# Reshaping a nanobody interface with urease subunit beta

The target, urease subunit beta from Nocardia (possibly one domain of it): MIPGEYRLSDEPLPGGDRGAHVSVVMVNTGDRPIQVGSHLHLPEANAALEFDRAATEGCHLDIPAGTSIRFEPGVSRTVACARFGGRR

The starting nanobody: QVQLQESGGGLVQPGGSLRLSCAASGSTSSIRIMGWYRQVPGKERELVATIKGDGAKIFADSARGRFTISRGNAKNTVYLQMNNLKPEDTAVYYCWSLSRLRGVTETWGQGTQVTVSS

Predicted complex (target, then binder):
């Protein structure tokens, strides 16, 4: 079960045949805050941030451009990711 | 898969103590981190404390100085000792684990209610 997986008012996305975004768990395993910007290619994120990096190849956070997510030490968040160059 | 079973919740007076236990089963050799989150109805789950396999611990500010986290001799059990409890600590407490199954996977227990009456 992935907390926050549902978007506010939207139905689940149409099947994955249109280029899906993926949700992944990210955990800050370090003792300092980690900030992840909206345009970062996710496999390149700070090494102390634990997540399935292979699943995020070619992806960035699915958040408004110019914003970021801050992960306090020890925090786990499930985040939505989108492919570069396409949102469907 | 990893499964988590919590125990130790209940009703306690302000200033009292409770010890929560969490036993992991299944693919436990893949577990890298275990810990506790809590949730007050209508709010998001928040971190309480985590402990890594090497013993490193992280606590949320709300747990500062009052809670401790430890592993049992059976490597797949973690404990949250909660002291000097306050009404604000009333919540459902969830055991949580992070494992390296299929990349990175988190697992949640079903939760145990802690109620601190004032």

The site spans the target's strand residues Val25, Val27 and Gly74 to Ser76, with loops bearing Thr29, Pro73 and Glu50 to Asp52. The nanobody, numbered sequentially, initially pairs Arg32 and Arg100 with Glu50. Its Trp96 and Leu98 cover Val27, Val104 meets Phe51, and Glu106 hydrogen-bonds to Ser76, while framework residues Tyr37 and Leu47 meet Gly74.

All structures and outcomes here reflect how a prediction model sees the interface, and none was measured in a laboratory. Each step makes replacements in the nanobody and is compared with the parent, the best design so far.

## CDR3 and the Glu50 to Asp52 loop

The first step, p.Ile33Val + p.Val104Phe, is expected to reduce affinity. In the parent, Ile33 of CDR1 grazes the target's Thr29, and Val104 of CDR3 rests against Phe51. An aromatic ring could in principle suit Phe51, but the variant cannot be placed reliably, so neither replacement can be singled out.

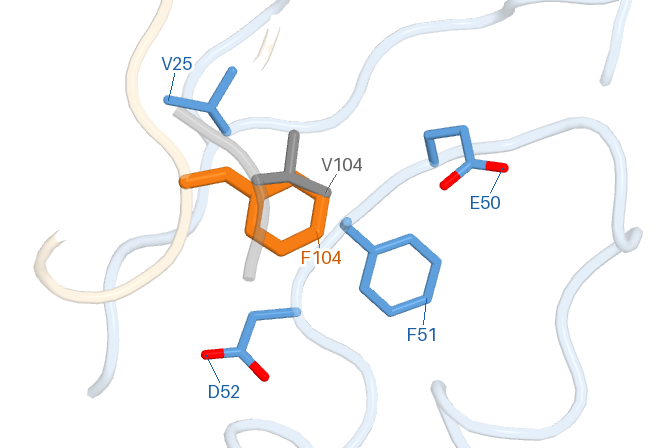
The p.Val104Phe replacement near target Glu50, Phe51 and Asp52, with the old side chain gray, the new one orange and target residues blue. In every panel, a dashed line is a polar contact in that particular model; the text goes by what most predictions agree on, which may be fewer bonds.

Expected affinity also falls with p.Gly103Arg + p.Val104Phe. Gly103 only brushes the target's Asp52, and arginine offers a complementary charge, yet no dependable binding mode emerges. Both steps share Phe104, which may fit poorly in this parent.

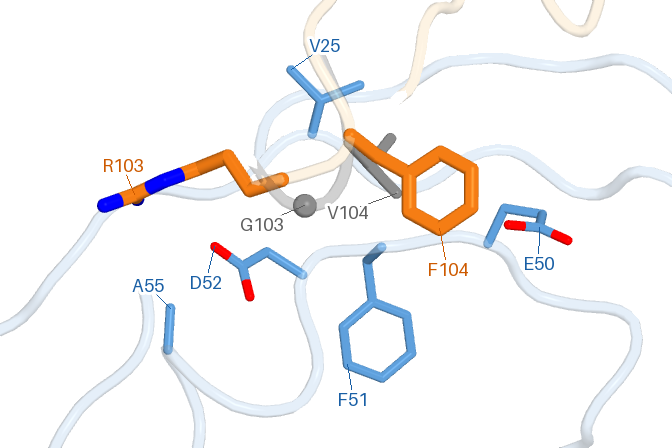
The p.Gly103Arg + p.Val104Phe variant laid onto the parent's pose, near target Glu50, Phe51 and Asp52.

Next, p.Arg32Met + p.Arg102Tyr + p.Val104His is expected to enhance affinity. Met32 trades the salt bridge with Glu50 for simple packing, and Tyr102 has no lasting contact where arginine skimmed Asp52. His104 lies along Glu50, Phe51 and Asp52 and hydrogen-bonds to Glu50. A polar ring plausibly suits this mixed acidic and aromatic surface, though credit belongs to the trio, which becomes the parent.

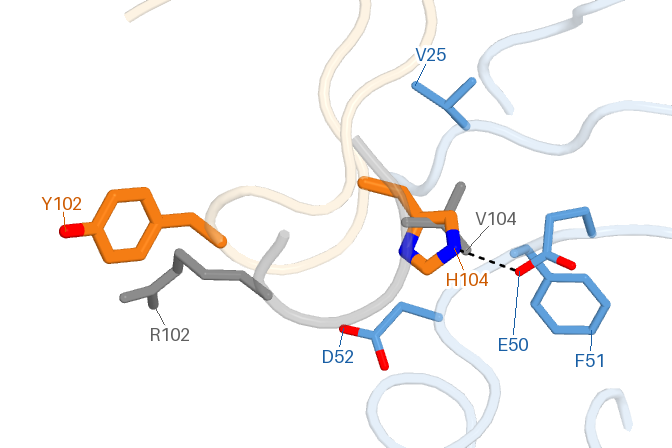
The p.Arg102Tyr and p.Val104His replacements near target Glu50, Phe51 and Asp52.

## The strand face around Val25 and Val27

A large loss of affinity is expected from p.Ile33Tyr + p.Leu98Ile. In this parent, Ile33 contacts the target's Val27, and Leu98 covers Val25 and Val27. Tyrosine adds bulk and isoleucine branches closer to the backbone. Either might spoil the hydrophobic fit, but the predicted complex is too uncertain to show how.

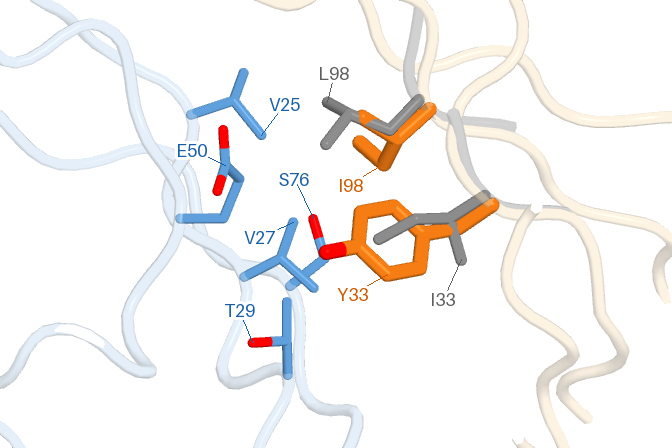
The p.Ile33Tyr + p.Leu98Ile replacements near target Val25, Val27 and Thr29.

With p.Ile33Asp + p.Ile58Glu + p.Trp96Ile, expected affinity drops sharply, and the model finds no convincing placement. The parent's Ile33 and Trp96 both contact Val27, Trp96 also reaches Ser76, and Ile58 in CDR2 sits against Thr29, Pro73 and Gly74. Putting charges on uncharged surface while removing a broad ring probably costs packing.

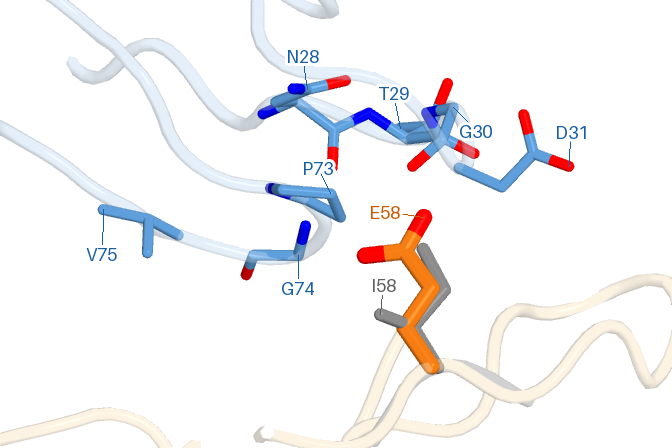
The p.Ile58Glu replacement laid onto the parent's pose, near target Thr29, Pro73 and Gly74.

The pair p.Leu98Trp + p.His104Phe is expected to enhance affinity and is carried forward. Trp98 keeps leucine's contacts with Val25 and Val27 and extends to Glu50, where it donates a hydrogen bond. Phe104 lies against Glu50 and Phe51, giving up histidine's hydrogen bond and its contact with Asp52. Elsewhere, Ile33 and Lys52 of the nanobody engage Thr29, while Ile58 leaves it and Met32 loosens from Glu50.

Phe104 fared poorly in the earlier variants, which had Leu98, so its value may depend on its neighbors. Tryptophan's ring can cover the valines while its NH takes over the bond to Glu50.

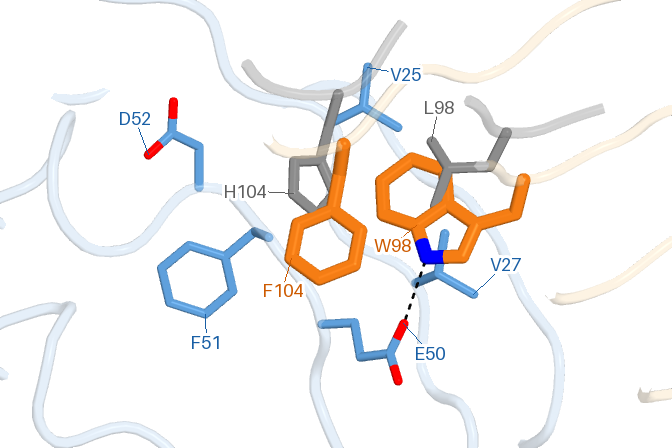
The p.Leu98Trp + p.His104Phe replacements near target Val25, Val27, Glu50 and Phe51.

Exchanging both rings through p.Trp98Met + p.Phe104Leu is expected to reduce affinity greatly. No trustworthy complex is predicted. Both new side chains are hydrophobic, but they offer less flat surface to the valines and Phe51, and methionine cannot supply tryptophan's hydrogen bond to Glu50.

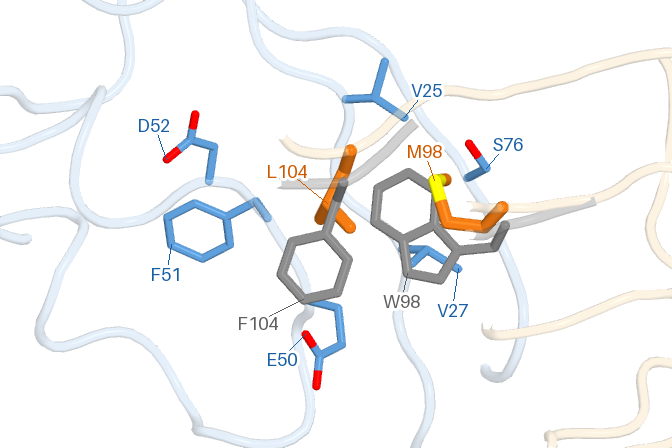
The p.Trp98Met + p.Phe104Leu replacements near target Val25, Val27, Glu50 and Phe51.

Restoring two starting residues, p.Met32Arg + p.Phe104Val, lowers expected affinity. Arg32 regains its salt bridge with Glu50, which methionine only grazed. Val104 touches Phe51 and Asp52 but no longer covers Glu50. In the framework, Tyr37 gains a hydrogen bond to the Gly74 backbone and Leu47 loses Val75. The salt bridge apparently does not compensate for the lost packing.

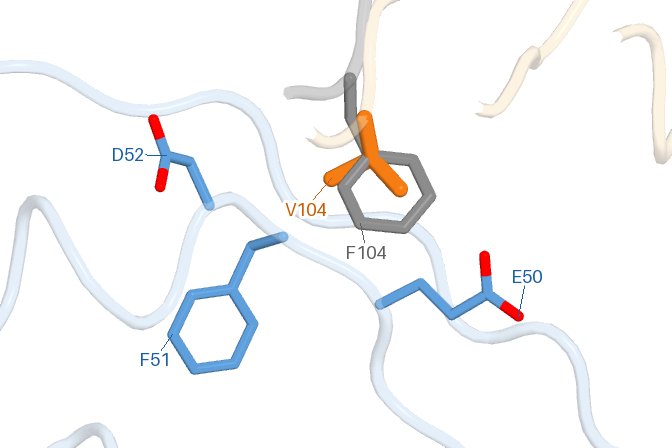
The p.Phe104Val replacement beside target Glu50, Phe51 and Asp52.

For p.Ile33Val + p.Trp98Leu, the expected reduction in affinity is large, and the binding mode becomes uncertain. Valine shortens the side chain that meets Thr29, and leucine cannot hydrogen-bond to Glu50. The result fits the idea that Phe104 needs Trp98, although Val33 may contribute.

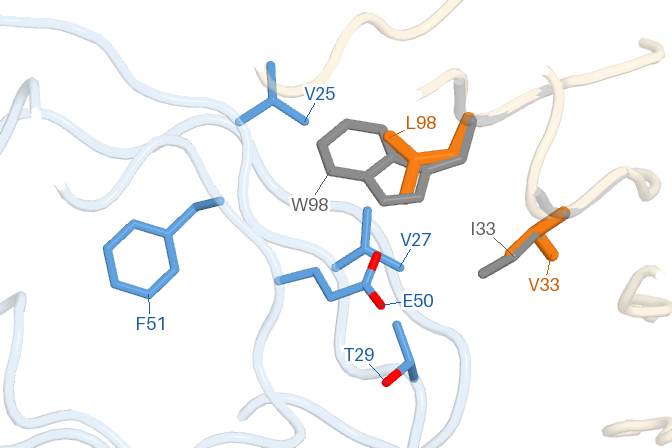
The p.Ile33Val + p.Trp98Leu variant laid onto the parent's pose, near target Val25, Val27, Thr29 and Glu50.

## The Pro73 to Ser76 segment and neighboring loops

The chemically conservative p.Ile58Val + p.Glu106Asp is expected to reduce affinity steeply. The parent's Ile58 rests on Pro73 and Gly74, while Glu106 contacts Val25 and hydrogen-bonds to Ser76. Each replacement removes one carbon and the model no longer settles on a complex, suggesting that reach matters in at least one position.

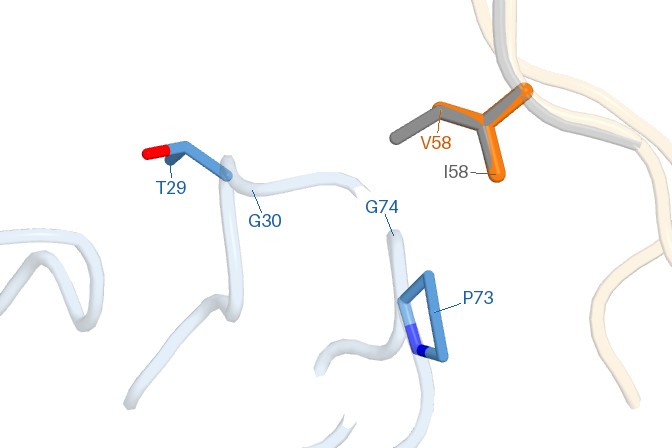
The p.Ile58Val replacement laid onto the parent's pose, near target Pro73 and Gly74.

Much weaker binding is expected for p.Thr50Pro + p.Phe104Trp. The nanobody's Thr50, in CDR2, has only a glancing contact with Gly74, but proline could distort its backbone. Tryptophan might also be too large for Phe104's place against Glu50 and Phe51. Without a reliable structure, both explanations remain open.

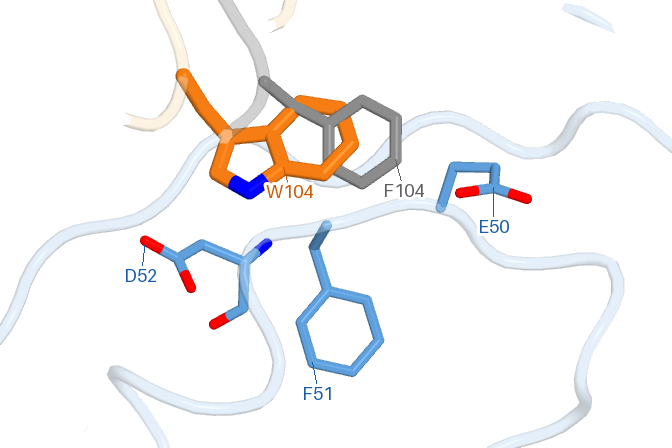
The p.Phe104Trp replacement beside target Glu50, Phe51 and Asp52.

Introducing tyrosines with p.Ile33Tyr + p.Ile58Tyr is expected to reduce affinity severely, leaving no credible placement. The isoleucines meet Thr29 and the Pro73 and Gly74 turn, respectively, where larger rings may not fit.

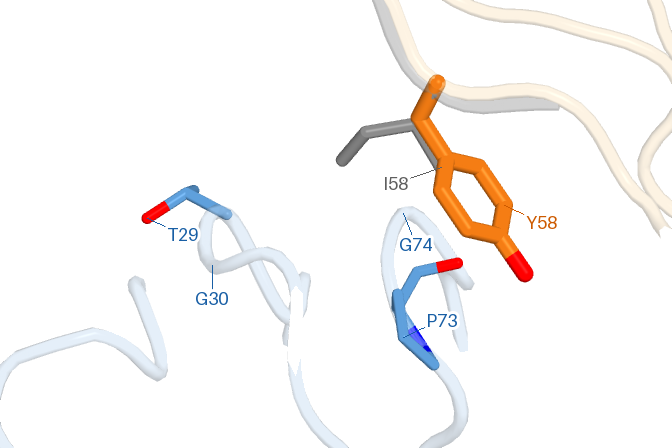
The p.Ile58Tyr replacement laid onto the parent's pose, near target Thr29, Pro73 and Gly74.

## The acidic loop and the Pro73 turn

The combination p.Met32Arg + p.Gly103Arg is expected to enhance affinity and gives a new parent. Arg32 turns a marginal contact with Glu50 into packing and a salt bridge. Arg103 lies against Asp52 and pairs with its charge, where glycine had no stable contact. Each arginine appeared earlier in a less favorable variant, so their benefit may depend on each other or on having both Trp98 and Phe104.

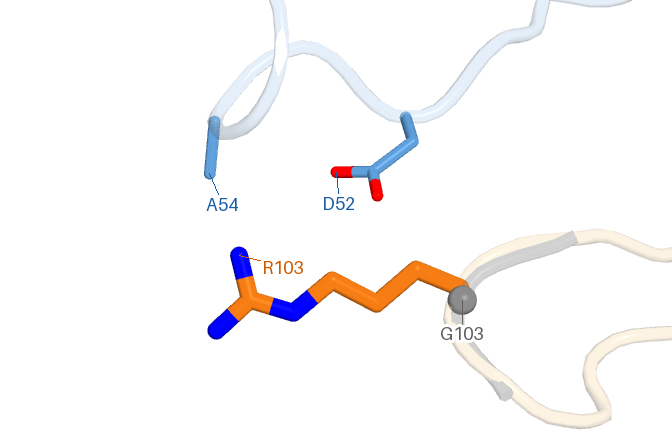
The p.Gly103Arg replacement near target Asp52 and Ala54.

Expected affinity falls far with p.Ile58His + p.Arg103His + p.Phe104Ile, and the complex is poorly defined. Histidine is more polar than the isoleucine at Pro73, and it is a short, mostly neutral substitute for the arginine at Asp52. Ile104 also removes the ring facing Phe51.

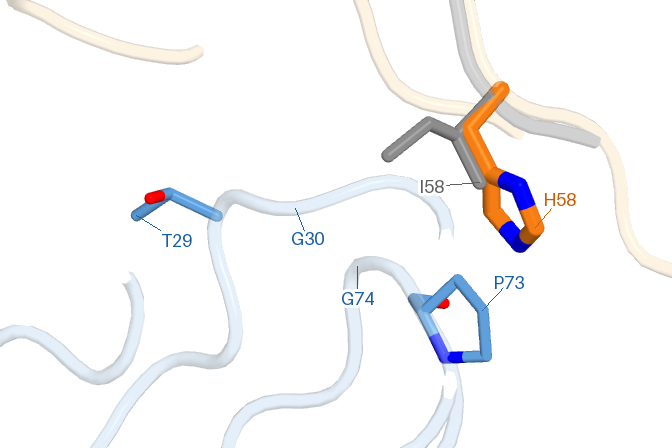
The p.Ile58His replacement laid onto the parent's pose, near target Pro73 and Gly74.

The set p.Ile58Asn + p.Trp96Gln + p.Arg103Pro is expected to reduce affinity markedly. Polar amides replace the side chains covering Pro73 and Val27, while proline forfeits the Asp52 salt bridge and constrains CDR3. Any of these could explain why no reliable arrangement is found.

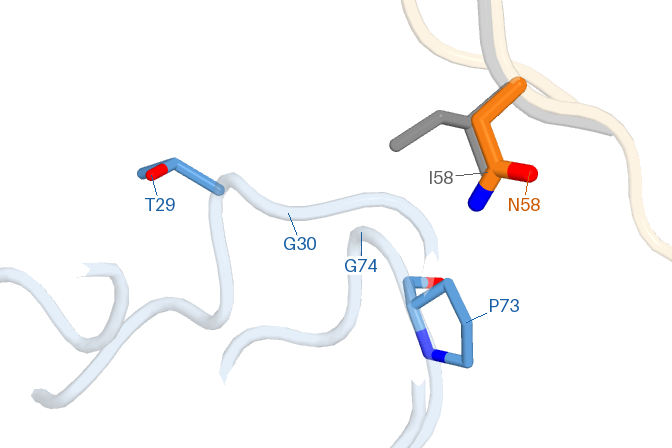
The p.Ile58Asn replacement laid onto the parent's pose, near target Pro73 and Gly74.

With p.Ile58Phe + p.Trp98Leu + p.Phe104Leu, a heavy loss of affinity is expected, and placement is again uncertain. A ring arrives opposite Pro73, while those covering the valines, Glu50 and Phe51 disappear. All three positions stay hydrophobic, so shape or the Trp98 hydrogen bond probably matters too.

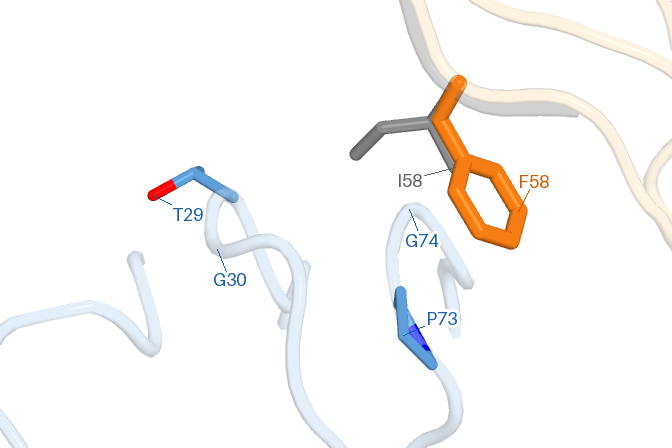
The p.Ile58Phe replacement laid onto the parent's pose, near target Pro73 and Gly74.

## What the target favors

The best design is the parent formed by p.Met32Arg + p.Gly103Arg: QVQLQESGGGLVQPGGSLRLSCAASGSTSSIRIMGWYRQVPGKERELVATIKGDGAKIFADSARGRFTISRGNAKNTVYLQMNNLKPEDTAVYYCWSWSRLYRFTETWGQGTQVTVSS

Relative to the start, it carries p.Leu98Trp + p.Arg102Tyr + p.Gly103Arg + p.Val104Phe. Its interface is confidently predicted, and its expected affinity is much higher.

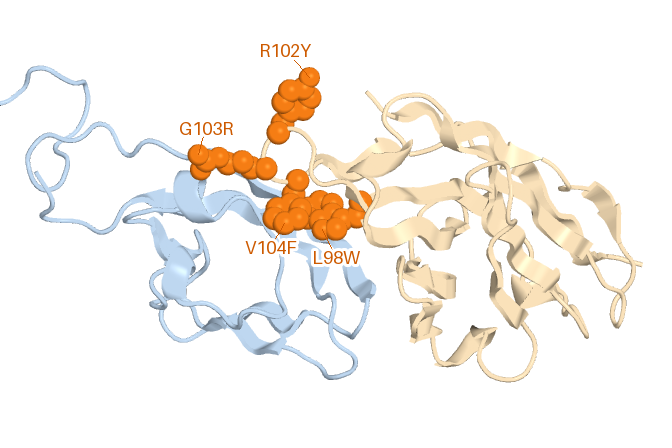
The whole final complex, with the target pale blue, the nanobody pale orange and side chains that differ from the start as orange spheres.

The predictions favor an aromatic CDR3 core flanked by positive charges. The nanobody's Trp96 and Trp98 cover the target's Val27, with Trp98 also reaching Val25 and hydrogen-bonding to Glu50. Phe104 suits Glu50 and Phe51 when Trp98 is present. Arg32 and Arg103 pair with Glu50 and Asp52, whereas Tyr102 has no demonstrated role.

Around this core, the predictions favor keeping Ile33 and Lys52 at Thr29, Ile58 at Pro73 and Gly74, and the full length of Glu106 at Ser76. Framework Tyr37 hydrogen-bonds to the backbone of Gly74 and Ser76, and Leu47 covers Gly74 and Val75.

The changes to avoid are swapping the core rings for smaller side chains, replacing either isoleucine, and introducing proline at nanobody position 50 or 103. These were always tried alongside other replacements, so the warnings apply more firmly to the combinations than to any single residue.